# Substitutions in a minibinder against a probable molybdenum cofactor guanylyltransferase

The target is the probable molybdenum cofactor guanylyltransferase of Methanothermobacter thermautotrophicus.

Target sequence: MSELDSVAVLCGGRGRRMGSDKGLLLMDDRPFIEIITAKLLGHFSDVLVVLRDTDQAGTYRGILDDRVRILTDELPGAGPLGGIYTALGNISGDAALFLPCDAPLVTDEFLVNMKECFRRLGDSCDAIVPWGDDGPEPLHAVYSARVRGTVEALLSKNKRRVGTLIESINSCRIAAIRLDPTLQSFRNFNRPEDLRI

Starting binder sequence: MSDDKQIKKISKELDKLFKKEAAKKGSKASGKLSKNSDGHVQVKIKFKPGSAPEDDESAIKNYIFFFYDFKEFLKFKKLLIKNFKDRVKRQ

Modelled complex:
């Protein structure tokens, strides 16, 4: 049985309003991407960050631990599917956990529980996707490398939503609260004011 | 009533409900609630949109929902049914 040893953070997106790197927003004077990857290095031997381009990569290289691999999106303009495709082509194993860069409160419990779900379900599922009151969380999910062909097929048909991917494969859905009873791992922070207590 | 008896009863009710709801839009569906040997509970849903060609098996979508146990399933049953109804409406 293979273990879940790979994790990829998708941080190449560009908001219309912001045009900024959400991974560079600060929490307690630390960039989100640094907070996230530091925690991931405690749980995964294969930590990747998928970025938009080489300019972004240059900036992030100066922030991130040397053990973190930086990738640039192989499919520019394909949104999160491009990042998923890129990472799955570069992992050392058969699957990876994916996380967004705007969720810096990802917990140890979420990571441990997702590894356990993969051990239990990974052979029977193309993806393991958290699910809750607001529907699925497809960017906090495990994807098998075997879904790359499906991603290619979707993109060739100009279908760019990750929701479409999880509907097109054998996805297994796990209650988000089972992965993280506090649900903190799923909180997204898109603006500086979202960080106020 | 034991969890096993309730699971069997609810499984039949879900299957009937999913079939009925899917048929409103010309879709086909089935559902099954079961308990694994380790006590975890799952709902498997097979769904074919009414807009898909009759013989297109690639259009069949499969969803598997895992719950820690039957109590957790009961907590989420209404949401799962609502999510299914919304999916039928969106096709």
């Amino acid at each position: 049985m293979s273990e879940l040893d790979s994790v990829a953070v998708l941080c190449g997106g560009r908001g219309r309003r912001m045009g900024s790197d959400k991974g560079l927003l600060l929490m307690d004077d630390r960039p989100f991407i640094e907070i996230i990857t530091a925690k991931l290095l405690g749980h995964f031997s294969d930590v990747l960050v998928v970025l938009r381009d080489t300019d972004q990569a240059g900036t992030y290289r100066g922030i991130l631990d040397d053990r973190v691999r930086i990738l640039t999106d192989e499919l520019p303009g394909a949104g999160p599917l491009g990042g998923i495709y890129t990472a799955l082509g570069n992992i050392s194993g058969d699957a990876a956990l994916f996380l967004p860069c705007d969720a810096p409160l990802v917990t140890d419990e979420f990571l441990v529980n997702m590894k356990e779900c993969f051990r239990r379900l990974g052979d029977s599922c193309d993806a393991i996707v958290p699910w809750g009151d607001d529907g699925p969380e497809p960017l906090h999910a495990v994807y098998s490398a075997r879904v790359r062909g499906t991603v290619e097929a979707l993109l060739s048909k100009n279908k760019r939503r990750v929701g479409t991917l999880i509907e097109s494969i054998n996805s297994c859905r796990i209650a988000a609260i089972r992965l993280d009873p506090t649900l903190q791992s799923f909180r997204n922070f898109n603006r500086p004011e979202d960080l106020r207590i | 009533m034991s969890d096993d008896k309730q699971i069997k009863k609810i499984s039949k009710e879900l299957d009937k409900l999913f079939k009925k709801e899917a048929a409103k839009k010309g879709s086909k569906a089935s559902g099954k609630l079961s308990k694994n040997s380790d006590g975890h509970v799952q709902v498997k849903i097979k769904f074919k949109p009414g807009s898909a060609p009759e013989d297109d098996e690639s259009a069949i979508k499969n969803y598997i929902f895992f719950f820690y146990d039957f109590k957790e399933f009961l907590k989420f049953k209404k949401l799962l049914i609502k999510n299914f109804k919304d999916r039928v409406k969106r096709q």

All structures, and the effect of every sequence change, are computed predictions rather than measurements.

## Phe66→Gln

Phe66→Gln probably leaves the binder holding the target less tightly, according to the prediction. In the starting design, Phe66 on the binder's third strand rests against target Leu121 and Cys172 and forms a backbone hydrogen bond with target Arg173. The mutant has no reliable placement, perhaps because a neutral amide gives up nonpolar contact and offers little in return. The starting design remains the parent sequence.

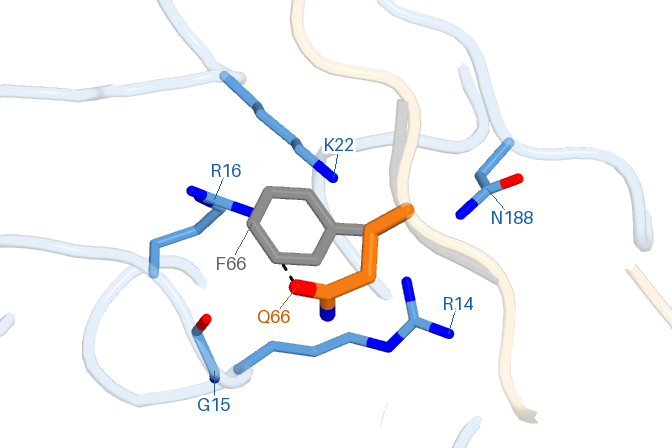
Phe66→Gln with the parent overlaid on the mutant's pose, showing the old side chain in gray, the new in orange, and target Arg14, Gly15, Arg16, Lys22 and Asn188 in blue. The close-ups each come from a single predicted structure, whose polar contacts are dashed; the discussion ignores those that don't recur across predictions.

## Tyr68→Ala

Note on Tyr68→Ala: it weakens predicted affinity for the target. Binder Tyr68, in the loop after the third strand, lies against target Arg178. With alanine, the binder's position becomes uncertain, suggesting that the ring's contact with arginine matters in this background. Tyrosine stays.

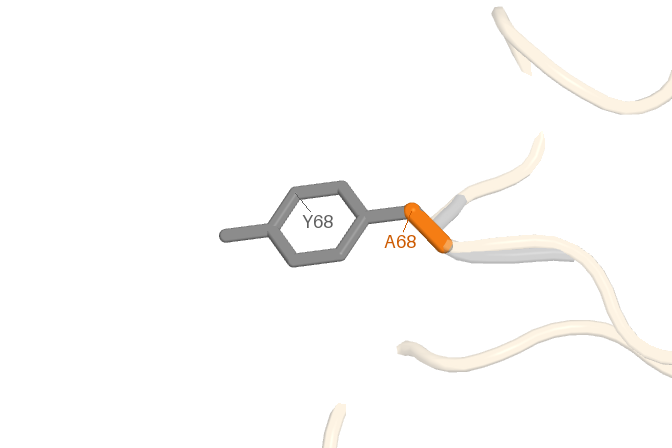
Tyr68→Ala with the parent overlaid on the mutant's pose and no target residue near enough to draw.

## Tyr63→Lys

For the Tyr63→Lys mutant, we'd expect binding to be weaker than the parent's. Tyr63 on the binder's third strand leans on target Arg173, whereas the mutant yields no dependable complex. A positive charge beside that arginine is a plausible cause. The parent sequence is kept.

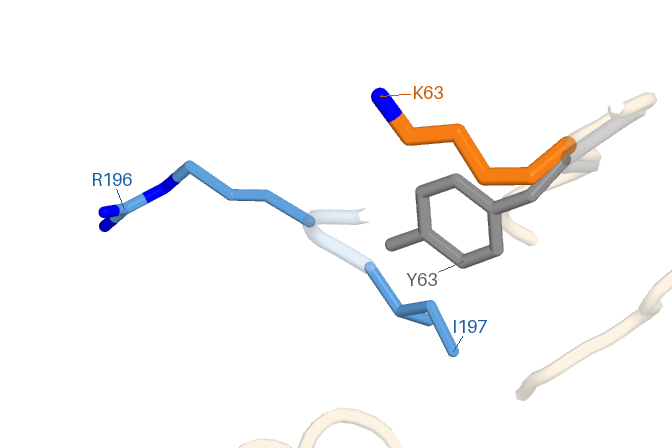
Tyr63→Lys with the parent overlaid on the mutant's pose, alongside target Arg196 and Ile197.

## Phe76→Leu

The predicted verdict on Phe76→Leu is greatly improved binding. Phe76 on the binder's second helix sits against target Trp131, Ala175 and Ile177, while leucine only grazes the first two. Reduced contact does not itself explain the gain, though the rigid ring may have kept neighboring residues from seating well. Leu76 enters the parent sequence.

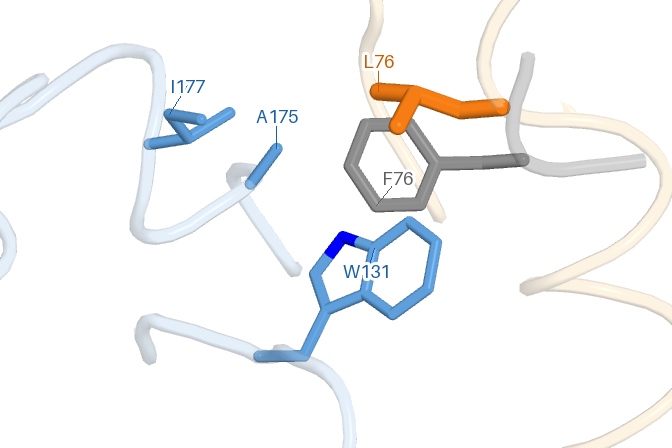
Phe76→Leu beside target Trp131, Ala175 and Ile177.

## Phe65→Ile/Glu72→Tyr/Leu80→Met

With Phe65→Ile/Glu72→Tyr/Leu80→Met, modelled binding to the target drops sharply. In the parent, the strand residue Phe65 contacts target Trp131 and Arg173. On the binder's second helix, Glu72 forms a salt bridge with target Arg178 and Leu80 brushes target Trp131. The mutant cannot be placed with confidence. Losing the aromatic contact or the charge pair could be responsible, but the effects are not separated here. The mutant is set aside.

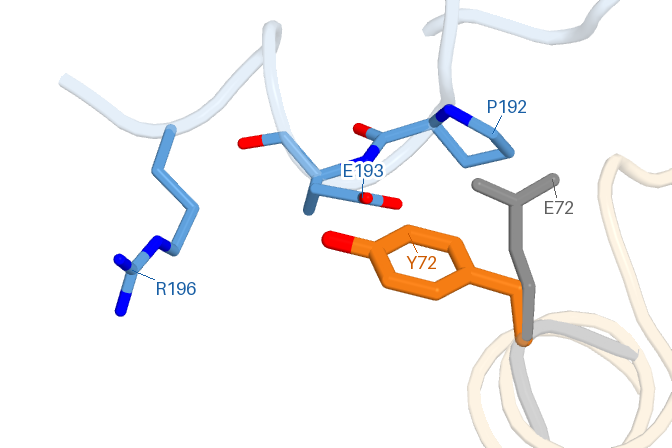
Glu72→Tyr with the parent overlaid on the mutant's pose, alongside target Pro192, Glu193 and Arg196.

## Phe66→Asp/Tyr68→Ala/Arg87→Tyr

As modelled, Phe66→Asp/Tyr68→Ala/Arg87→Tyr probably leaves the binder gripping the target more tightly. Binder Asp66 loses phenylalanine's contact with target Cys172, but keeps those with Leu121 and Ile174 and the backbone bond to Arg173. It also adds salt bridges to target Arg120 and Arg178. Binder Ala68 scarcely reaches target Arg178, and binder Tyr87, on the second helix, stays against target Glu167 without arginine's salt bridge. Elsewhere, binder Ile64 gains a backbone hydrogen bond with target Ser171.

Tyr68→Ala was unfavorable alone, so its effect may depend on context, with Asp66 perhaps taking over the hold on target Arg178. No single substitution can be credited, and all three carry forward.

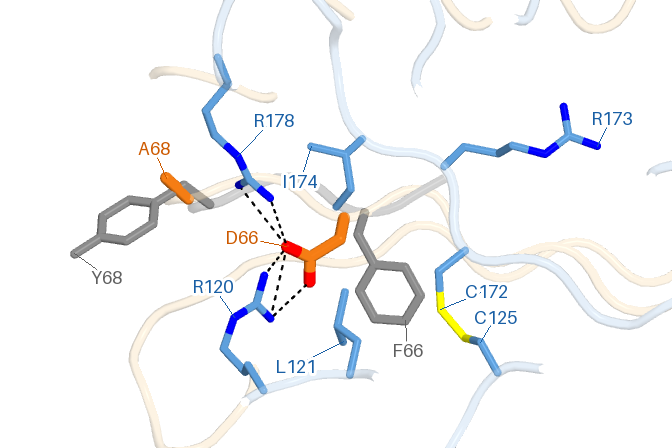
Phe66→Asp and Tyr68→Ala among target Arg120, Leu121, Cys125, Cys172, Arg173, Ile174 and Arg178.

## Leu80→Met

Note on Leu80→Met: it improves computed affinity for the target. Both side chains reach from the binder's second helix to target Trp131, and binder Gln91 picks up a hydrogen bond to target Glu167. Methionine's flexibility and polarizable sulfur may suit the indole ring better than branched leucine does. This also makes it a less likely cause of the loss in the earlier triple mutant that contained it. Met80 joins the parent sequence.

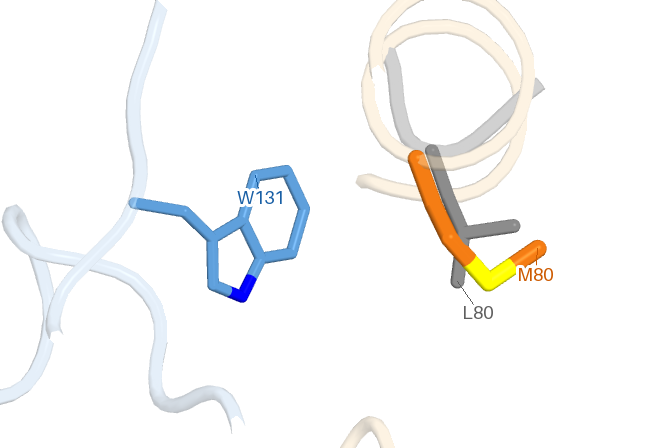
Leu80→Met beside target Trp131.

## Leu76→Met

For the Leu76→Met mutant, we'd expect binding on par with the parent's. Methionine makes fuller contact with target Trp131 and Ala175, which leucine only skims, yet brings no clear benefit. Together with the phenylalanine result, this suggests that an adaptable aliphatic side chain matters more here than the extent of contact. Leu76 stays.

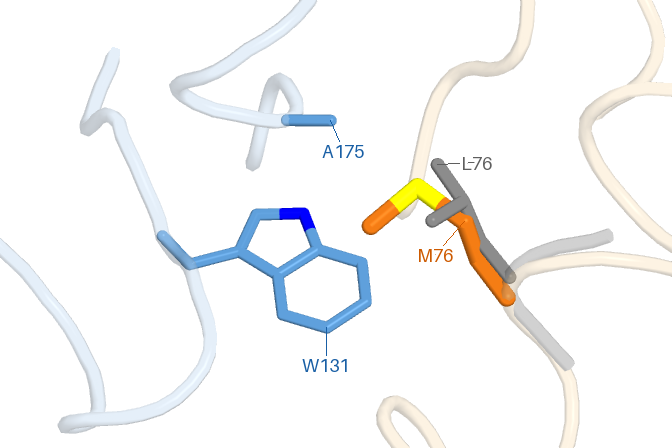
Leu76→Met beside target Trp131 and Ala175.

## Tyr63→Ile

The computed verdict on Tyr63→Ile is improved binding. Isoleucine keeps the contact with target Arg173 but gives up tyrosine's hydrogen bond to the backbone of target Glu167. Binder Gln91 also loses its bond to that glutamate, while binder Ile64 gains contact with target Cys125. Beta-branched residues favor strands, so isoleucine may steady the binder's third strand without the charge that lysine brought. Ile63 is carried forward.

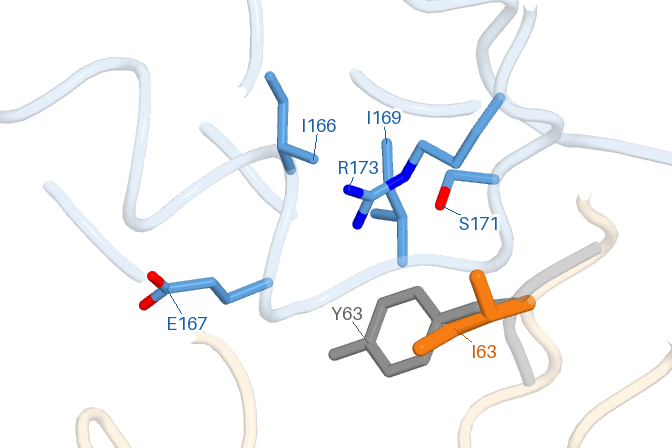
Tyr63→Ile among target Ile166, Glu167, Ile169, Ser171 and Arg173.

## Phe65→Ile/Asp66→Tyr/Leu79→Asn

With Phe65→Ile/Asp66→Tyr/Leu79→Asn, predicted binding falls steeply. In the parent, Phe65 lies against target Trp131 and Arg173, binder Asp66 pairs with target Arg120 and Arg178, and Leu79 on the binder's second helix touches target Trp131 and Asp133. No trustworthy arrangement emerges for the mutant, which removes a charge and alters two of the tryptophan's nonpolar partners. Phe65→Ile appeared in the earlier large loss too, making it a suspect, but it is not tested alone. The parent sequence stands.

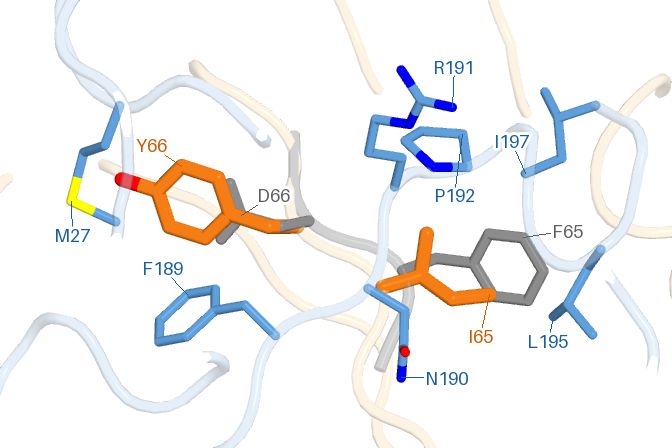
Asp66→Tyr and Phe65→Ile with the parent overlaid on the mutant's pose, alongside target Met27, Phe189, Asn190, Arg191, Pro192, Leu195 and Ile197.

## His40→Asp

His40→Asp probably loosens the binder's hold on the target, by prediction. His40 on the binder's second strand rests on target Arg120 and hydrogen-bonds to it. Aspartate stays in contact and forms salt bridges with target Arg120 and Arg178, while binder Lys61 loses its hydrogen bond to the backbone of target Ser168. Binder Asp66 already engages both arginines, so another carboxylate may compete with it or repel it. His40 is retained.

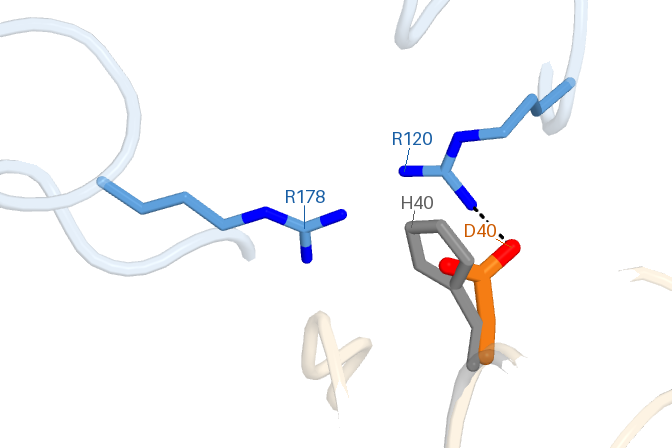
His40→Asp beside target Arg120 and Arg178.

## Asp66→Trp

Note on Asp66→Trp: it leaves predicted affinity about as it is. Tryptophan replaces the salt bridges to target Arg120 and Arg178 with packing against both, and preserves the contacts with target Leu121 and Ile174 and the backbone bond to Arg173. Binder Glu72 gains packing against target Arg178, and binder Asn83 bonds to the backbone of target Gly132. Meanwhile, binder His40 lets go of target Arg120, and binder Lys61 loses its bond to target Ser168. Gains and losses appear to cancel, and Asp66 stays.

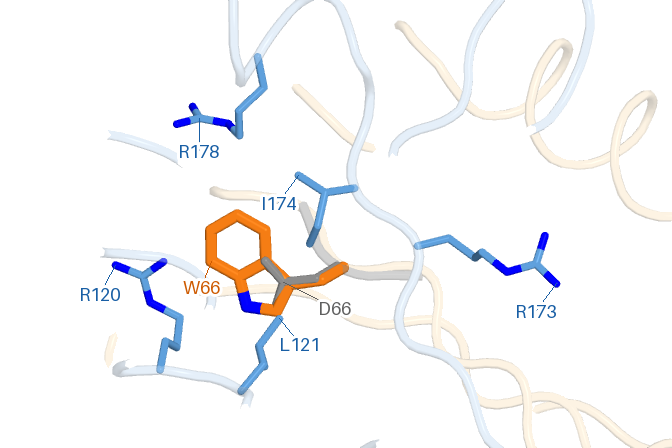
Asp66→Trp among target Arg120, Leu121, Arg173, Ile174 and Arg178.

## Ile64→Thr

For the Ile64→Thr mutant, we'd expect binding much like the parent's. Threonine, also beta-branched, maintains the strand's backbone bonds with target Ser171 and Arg173 and its contact with Cys172, though not with Cys125. Binder Asp38, Glu72 and Asn83 gain interactions with target Arg120, Arg178 and Gly132, respectively, while binder Arg90 loses packing against target Glu167. Backbone pairing may matter more here than a fully nonpolar side chain. The parent keeps Ile64.

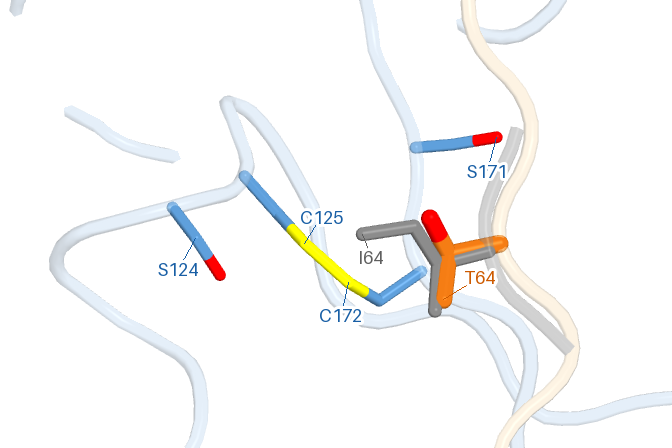
Ile64→Thr among target Ser124, Cys125, Ser171 and Cys172.

## Ala68→Pro

The modelled verdict on Ala68→Pro is essentially unchanged binding. Either residue in this binder loop touches target Arg178. Binder Asp66 loses its salt bridge to that arginine, while binder Arg90 no longer sits near the like charge of target Arg161, and these changes may offset each other. Ala68 stays.

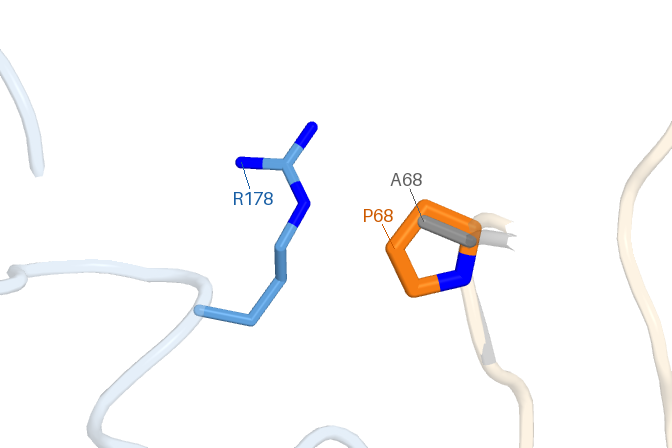
Ala68→Pro beside target Arg178.

## The resulting design and the target's preferences

The best design overall is Tyr63→Ile/Phe66→Asp/Tyr68→Ala/Phe76→Leu/Leu80→Met/Arg87→Tyr, predicted to bind far better than the starting sequence.

Final binder sequence: MSDDKQIKKISKELDKLFKKEAAKKGSKASGKLSKNSDGHVQVKIKFKPGSAPEDDESAIKNIIFDFADFKEFLKLKKLMIKNFKDYVKRQ

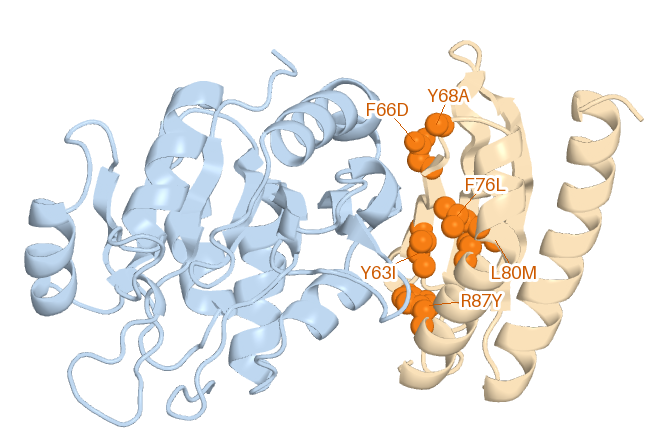
The whole final complex, with the target in pale blue, the binder in pale orange, and side chains that differ from the start as orange spheres.

The predictions favor a binder whose third strand pairs with target Ser171 and Arg173 through the backbones of binder positions 62, 64 and 66. Along this strand, they prefer isoleucine to tyrosine at 63 and accept isoleucine or threonine at 64. Position 66 does about equally well with aspartate or tryptophan, each of which engages target Arg120 and Arg178 while touching Leu121 and Ile174. With Asp66 present, alanine or proline serves at binder position 68.

Around target Trp131, the favored binder surface is nonpolar: Phe65, Phe67, Leu79 and Met80, with leucine or methionine at 76. Among the polar contacts, the best design has binder His40 on target Arg120, binder Glu72 on target Arg178, and binder Tyr87 and Arg90 on target Glu167.

The predictions disfavor a binder with phenylalanine at 76, lysine at 63, glutamine at 66, or aspartate at 40 alongside Asp66, as well as trimming Tyr68 alone from the starting design. Replacing Phe65, Glu72 or Leu79 also looks risky, although that evidence comes only from combined substitutions.